The target is a cupin type-2 domain-containing protein from Xanthomonas.

Target sequence: MPDATDTLDASTSVAAIAALDAPPRTQESSYPPLFAAQMGGRQKRALGEVFGLRNFGVNLTTLAPGARSALRHGHSQQDEFVYIVSGAPSLITNAGEQLLQPGMCVGFRAGDGDAHCLINRSQTVVTYLEVGDRSAGDCVTYPDDDLMLVPVADGQRAYRHKDGTPY

Starting nanobody, numbered sequentially along the chain: EVQLVESGGGLVQPGGSLRLSCAASGFTFSDYVMSWVRQAPGKGLEWIGRILASGLTFYNPSLKSLVTISRDNSKNTLYLQMNSLRAEDTATYYCATRVYDDEHNQITDYWGQGTTVTVSS

This is the structural model for those sequences.
Amino acid sequence: MPDATDTLDASTSVAAIAALDAPPRTQESSYPPLFAAQMGGRQKRALGEVFGLRNFGVNLTTLAPGARSALRHGHSQQDEFVYIVSGAPSLITNAGEQLLQPGMCVGFRAGDGDAHCLINRSQTVVTYLEVGDRSAGDCVTYPDDDLMLVPVADGQRAYRHKDGTPY
Amino acid sequence: EVQLVESGGGLVQPGGSLRLSCAASGFTFSDYVMSWVRQAPGKGLEWIGRILASGLTFYNPSLKSLVTISRDNSKNTLYLQMNSLRAEDTATYYCATRVYDDEHNQITDYWGQGTTVTVSS
């Protein structure tokens, strides 16, 4: 079989768009239900997917007051980068909490173990750009939760309790 | 389970028209980019075009005058309207999507089984 992935990403030029013309996804979080319930108020526009990007994902994400970007987490194989477009989110890392402002950015190198997330503790909407690569074999740790994401058969990843049992 | 099922293929005379459908299930159809791809006998895969969740379309320039892609999010259905068909448009036509998992930053490609269009007098 020819590689169908390259065909979906065809070389035909795609005109630039306004990022807001990519509507937010409505699909629910893939976290196990207890954790998925904590993701309310987050909306993602998958900008990279508009252009068929394969090697990394790019999202323009909004957080309503009280919303969080994700559970606090760290990647073994995948770099992440965040740029704050508007609003004042709190960045939570292993070192603690730091209030961010528009124009600030942060990168998280794979394997460094600095688990992170954003939380909107303000009364206004936060918007940020996030970029994450798609390097294979990635494990995700969640220091604050009984959760890990680990590779399983056939290139898939599965959520587990920290003792390794399935959810 | 993600499933894509094409229909509407068949025999058509040169100059004729045909509308293909792709019924989608197992994912939030309205969130995702959908694509049409074809494979003529003995040839490789040829991208026809894609349609965004918003309805914005992008086409292979060589096929742009021949085809129109549309979607009905209320019916989870993707469409390909083909006009002024030629013998070289004889192919198996596939719908496809790339499902993206925001928590995992993971993409997975899904393809239908295809529907065959034969353009012959």

All structures and binding changes described here are computational predictions, not laboratory measurements.

Round 1 applies F58I/D101L/E103T to the starting design, the first template, and it would seem to lower predicted affinity. In the binder's CDR3, Glu103 forms a salt bridge with target Arg42 and hydrogen bonds with Ser29 and Tyr31, whereas threonine only rests against target His73. Leu101 loses the aspartate's hydrogen bond to target Ser30, Ile58 in CDR2 loses contact with target Val14, and the binder shifts. The missing polar interactions may explain the decline, but no single mutation can be blamed. The template is unchanged.

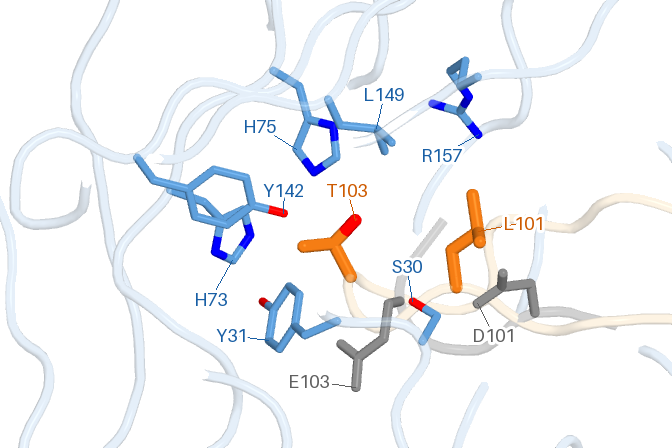
E103T and D101L, with old side chains in gray, new ones in orange, and target residues including Ser30, Tyr31 and His73 in blue. Each close-up shows one of several predicted models, with close polar atoms joined by dashes; the description keeps to bonds found in a majority of the models.

In round 2, the sequence containing L56I is predicted to bind about as tightly as the template. Neither isomer makes lasting contact with the target from this CDR2 position, and the mutation is not kept.

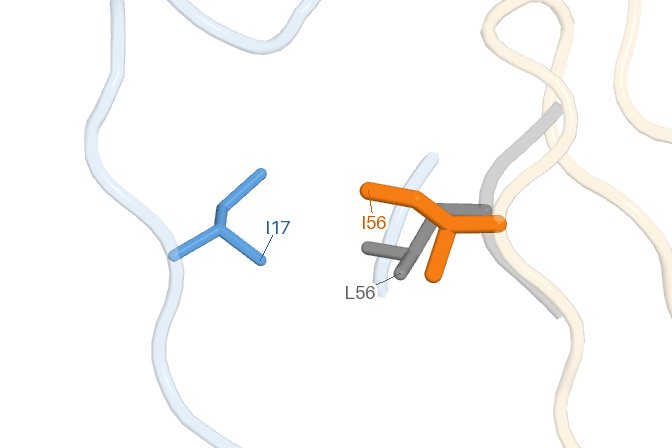
L56I, shown with target Ile17.

In round 3, the binder bearing A53G is expected to stick to the target better than the template, and replaces it. Ala53 in CDR2 only grazes target Pro23, and glycine has no stable contact. Elsewhere, binder Arg50 and Phe58 settle against target Phe51 and Val50, and binder Arg98 pairs with target Glu49, while some CDR1 and framework contacts disappear. Glycine's backbone freedom may let the loop seat more comfortably.

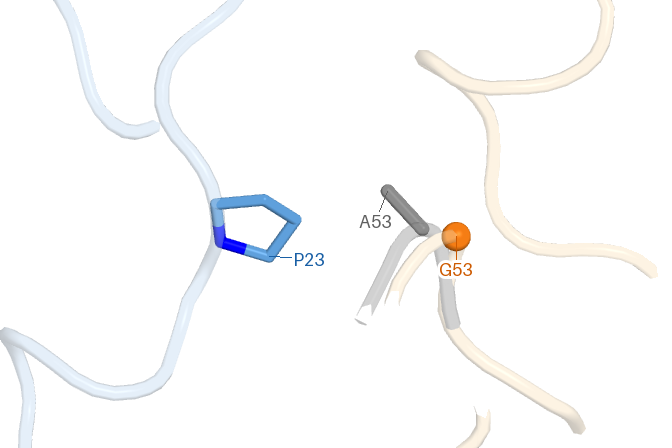
A53G, shown with target Pro23.

With Y32D in round 4, the design likely ranks above the template in predicted binding. Tyr32 in CDR1 hydrogen-bonds to target Arg25 and Gln27 and lies against the arginine. Aspartate exchanges these contacts for a salt bridge to Arg25, suggesting that a compact negative charge suits this basic spot better than an aromatic ring. The template now carries A53G/Y32D.

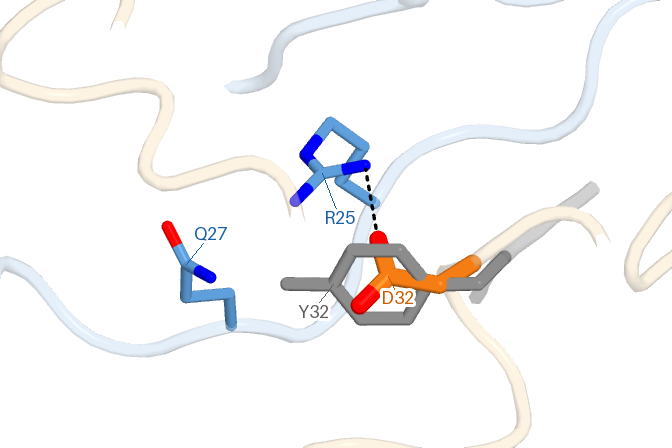
Y32D, shown with target Arg25 and Gln27.

In round 5, it would seem that E103D/N105E/I107P leaves predicted affinity far lower. In the template's CDR3, Glu103 pairs with target Arg42, Asn105 hydrogen-bonds to target Gly132, Asp133 and Arg134, and Ile107 lies against target Arg54 and Arg134. The variant cannot be placed reliably on the target, so its contacts offer no explanation. A shorter acid, an added charge or proline's rigidity could each disturb the loop. The template stands.

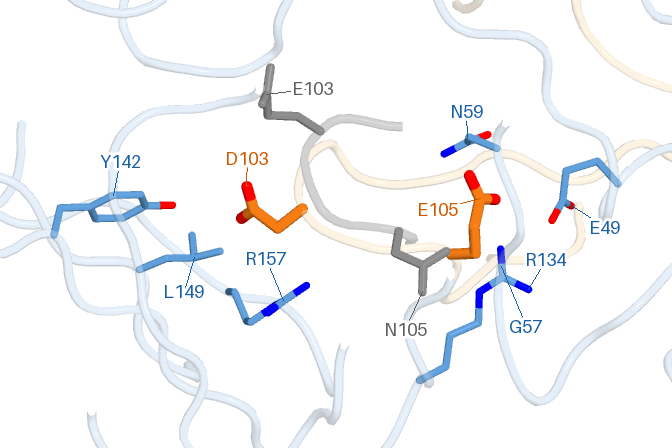
E103D and N105E, with the variant superimposed on the template's pose, among target residues including Gly57, Asn59, Arg134 and Arg157.

In round 6, the sequence containing N105R is modelled as binding far more loosely and is discarded. Binder Asn105 hydrogen-bonds to the backbone of target Gly132 and Asp133, as well as to Arg134. Arginine instead reaches target His75 and Glu80, and the salt bridge between binder Asp32 and target Arg25 is lost. Even a new charge pair with Glu80 apparently cannot replace the close fit of the small amide.

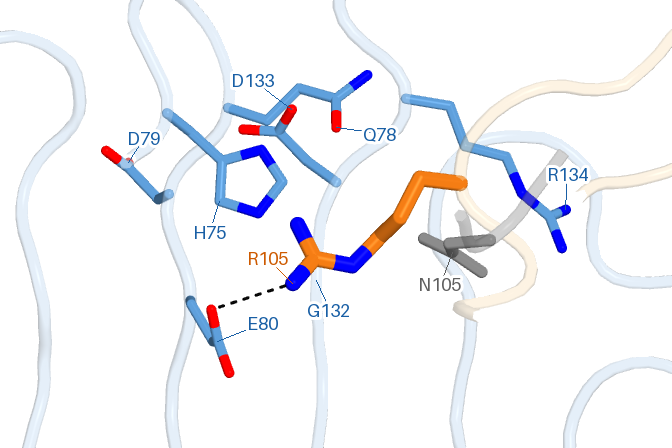
N105R, shown with target His75, Glu80, Gly132, Asp133 and Arg134.

In round 7, the binder bearing D31L/R98I/D102F is predicted to hold the target less well than the template. Leu31 in CDR1 gives up the aspartate's hydrogen bonds to target Thr26 and Gln27. In CDR3, Ile98 loses the arginine's salt bridges to target Asp9 and Glu49, while Phe102 still touches target Arg25 and Lys44 but offers no opposite charge. The binder also moves. Removing so much polar character at once is a plausible cause, and none of the mutations is kept.

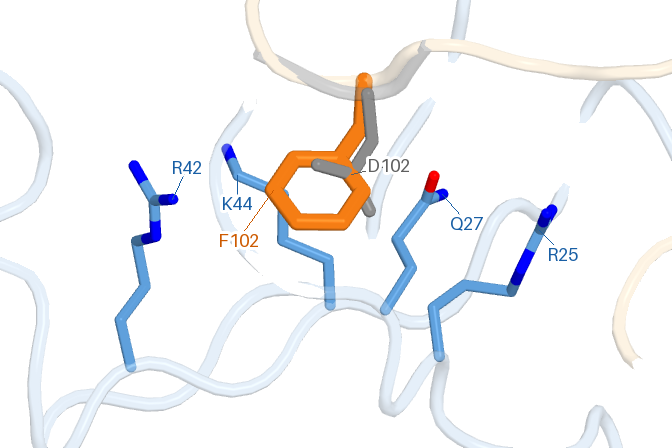
D102F, shown with target Arg25, Gln27, Arg42 and Lys44.

With L56I in round 8, now on the A53G/Y32D background, the design likely ranks alongside the template in computed binding. Binder position 56 again has no persistent target contact before or after, and leucine stays.

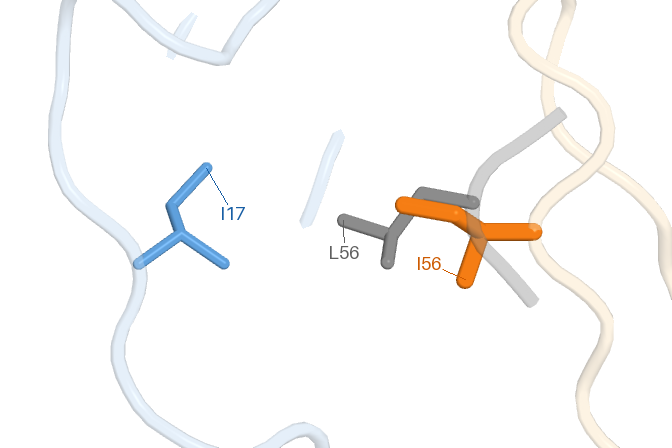
L56I on the A53G/Y32D background, shown with target Ile17.

In round 9, F58M would seem to leave predicted affinity about where it was. Phenylalanine and methionine both merely brush target Val50, so the ring appears to contribute little in this pose. The template keeps Phe58.

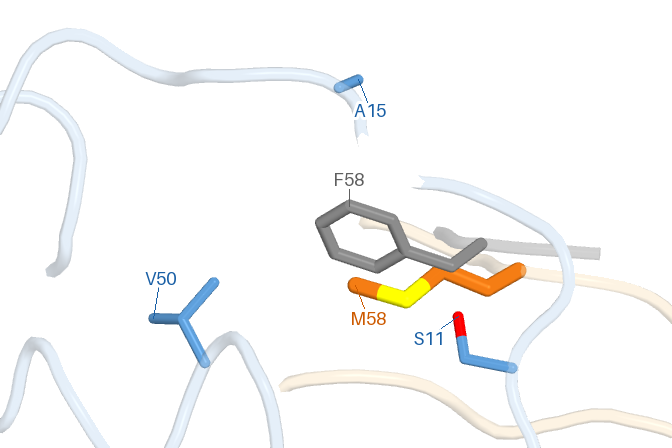
F58M, shown with target Ser11, Ala15 and Val50.

In round 10, the sequence containing F58K/Y100M/E103R is predicted to bind far more loosely. Met100 in CDR3 preserves the tyrosine's packing against target Arg25, Ala46 and Glu49, but not its hydrogen bonds to Asn59 and Gln27. Reversing the charge at binder position 103 removes the salt bridge to target Arg42, and the arginine lies against target Leu149 and Tyr159. Lys58 gains contact with target Ser13. The CDR3 losses seem the likelier cause, although the effects are not separated. The template is retained.

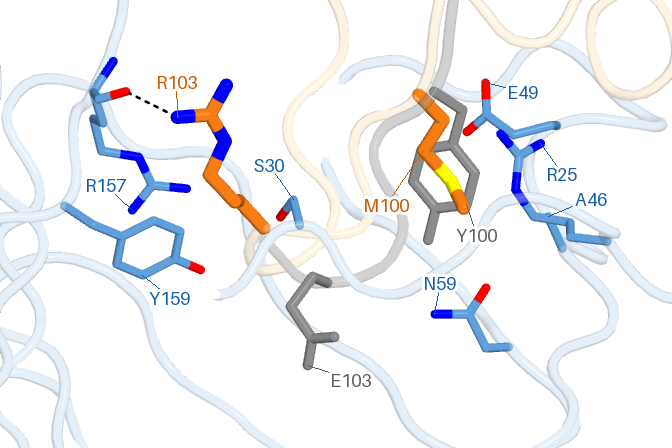
Y100M and E103R, shown with target Arg25, Glu49, Asn59, Arg157 and Tyr159.

In round 11, the binder bearing L56I/R98V/H104L is expected to stick better than the template, and all three mutations are carried forward. Binder Arg98 has salt bridges to target Asp9 and Glu49 but also sits near the like charges of target Arg54 and Arg134. Valine removes both attraction and repulsion. Leu104 in CDR3 loses the histidine's hydrogen bond to target Tyr159, yet still nestles against that ring and Leu149 and keeps its backbone bond to target Arg157. The binder repositions, with Ile56 meeting target Ile17 and Phe58 meeting target Phe51. Relief of charge crowding and a better hydrophobic match may both help, but the gain belongs to the combination.

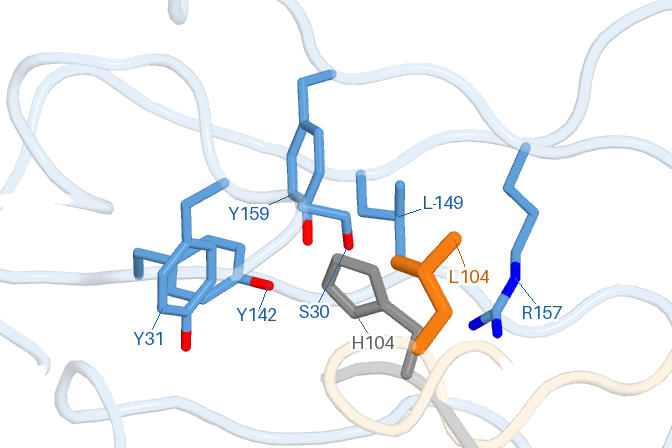
H104L, shown with target Tyr31, Leu149, Arg157 and Tyr159.

With Y100F in round 12, the design likely ranks far below the new template in predicted binding and is set aside. Removing only the hydroxyl eliminates the hydrogen bond to target Asn59, and the ring no longer lies against target Arg25 and Ala46. Binder Asp102 also loses its salt bridge to Arg25. The hydroxyl may therefore anchor both the ring and the surrounding loop.

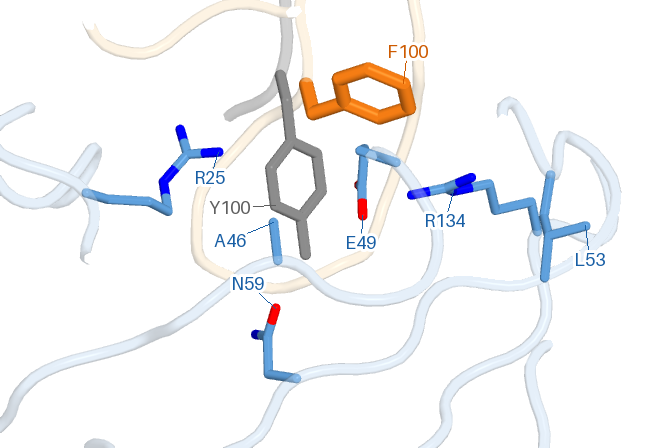
Y100F, shown with target Arg25, Ala46, Glu49 and Asn59.

In round 13, it would seem that R50A/Y59R/Y100E leaves computed affinity far lower. Glu100 keeps a hydrogen bond to target Asn59 and pairs with Arg25, but it loses packing against target Ala46 and brings negative charge near Glu49. In CDR2, Ala50 and Arg59 lose hydrogen bonds to the backbone of target Val50 and Ala10, respectively, and the binding pose changes. Charge repulsion, the missing ring and the CDR2 losses could all contribute. The template stands.

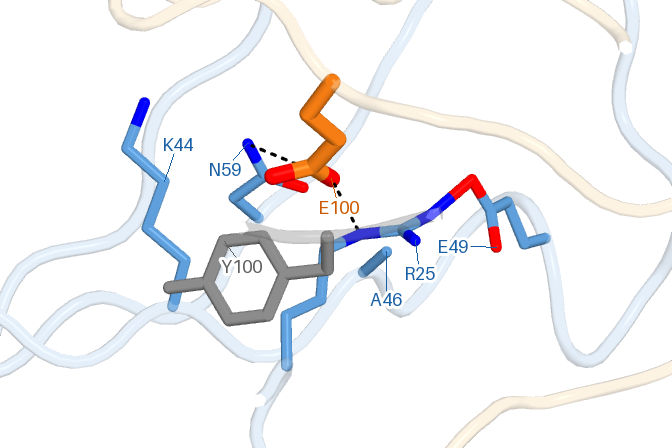
Y100E, with the previous binder superimposed on the new pose, beside target Arg25, Ala46, Glu49 and Asn59.

In round 14, the sequence containing N105G is predicted to bind far more loosely and is not kept. The asparagine's hydrogen bonds to target Gly132, Asp133 and Arg134 give way to a backbone bond to Gln78, and binder Tyr100 lets go of target Asn59. Since both glycine and arginine fare badly here, the site probably depends on asparagine's particular length and hydrogen-bonding pattern.

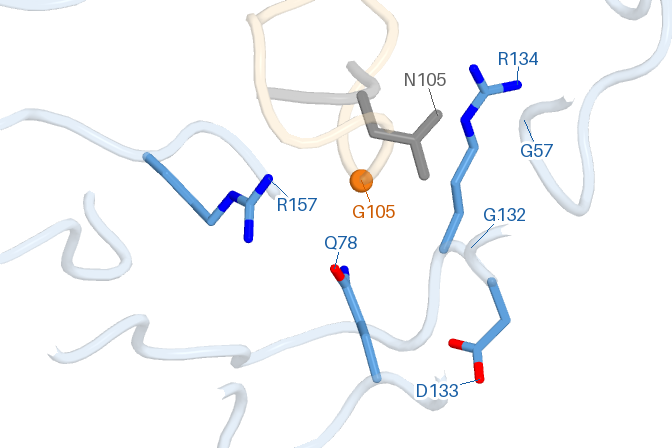
N105G, shown with target Gln78, Gly132, Asp133 and Arg134.

In round 15, the binder bearing D102S is expected to stick about as well as the template, which stays in place. Serine loses the aspartate's salt bridge to target Arg25 and only skims Gln27 and Lys44. As the binder shifts, its Asn105 gains a hydrogen bond to the backbone of target Gly57, and framework Trp111 meets target Met1 and Pro2. Either these contacts compensate or the salt bridge contributes little.

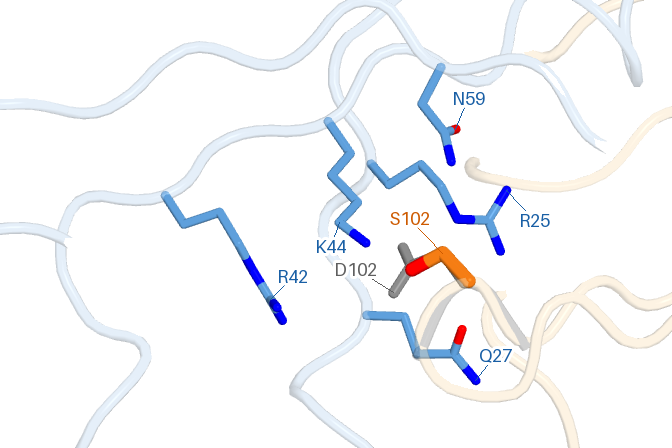
D102S, shown with target Arg25, Gln27, Lys44 and Asn59.

The best design overall is the round 11 template, Y32D/A53G/L56I/R98V/H104L. It is predicted to bind far better than the starting nanobody, and its interface is modelled with confidence.

Final sequence: EVQLVESGGGLVQPGGSLRLSCAASGFTFSDDVMSWVRQAPGKGLEWIGRILGSGITFYNPSLKSLVTISRDNSKNTLYLQMNSLRAEDTATYYCATVVYDDELNQITDYWGQGTTVTVSS

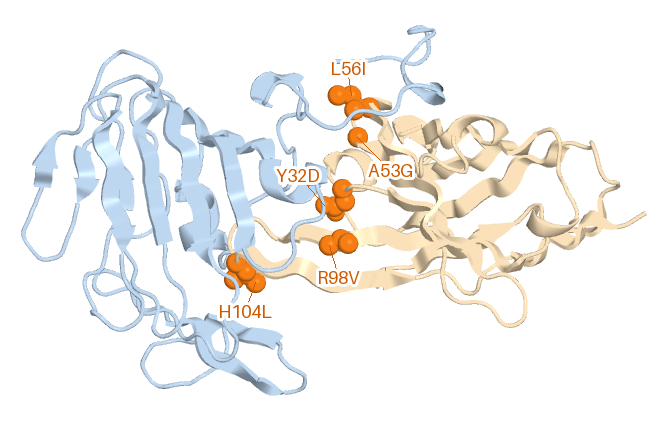
The whole final complex, with the target in pale blue, the binder in pale orange and side chains that differ from the start as orange spheres.

The predictions favor a binder anchored through CDR3, above all by Tyr100 and Asn105. Position 100 calls for a ring that lies against target Arg25, Ala46 and Glu49, with a hydroxyl reaching Asn59. Position 105 calls for a small amide facing the backbone of target Gly132 and Asp133. An acid at binder position 32, opposite target Arg25, and glycine at 53 are each favored individually.

Evidence from combined mutations is less direct, but supports Asp31 beside target Thr26 and Gln27, Glu103 opposite target Arg42, Leu104 against target Leu149 and Tyr159, and a small neutral residue at 98. In CDR2, Arg50, Ile56 and Phe58 cover the hydrophobic surface formed by target Val14, Ile17, Val50 and Phe51. Taken singly, L56I, F58M and D102S are tolerated without benefit. The predictions argue against removing the binder's Tyr100 hydroxyl, putting a much larger or smaller residue at 105, or replacing several of its interface acids with hydrophobic residues at once.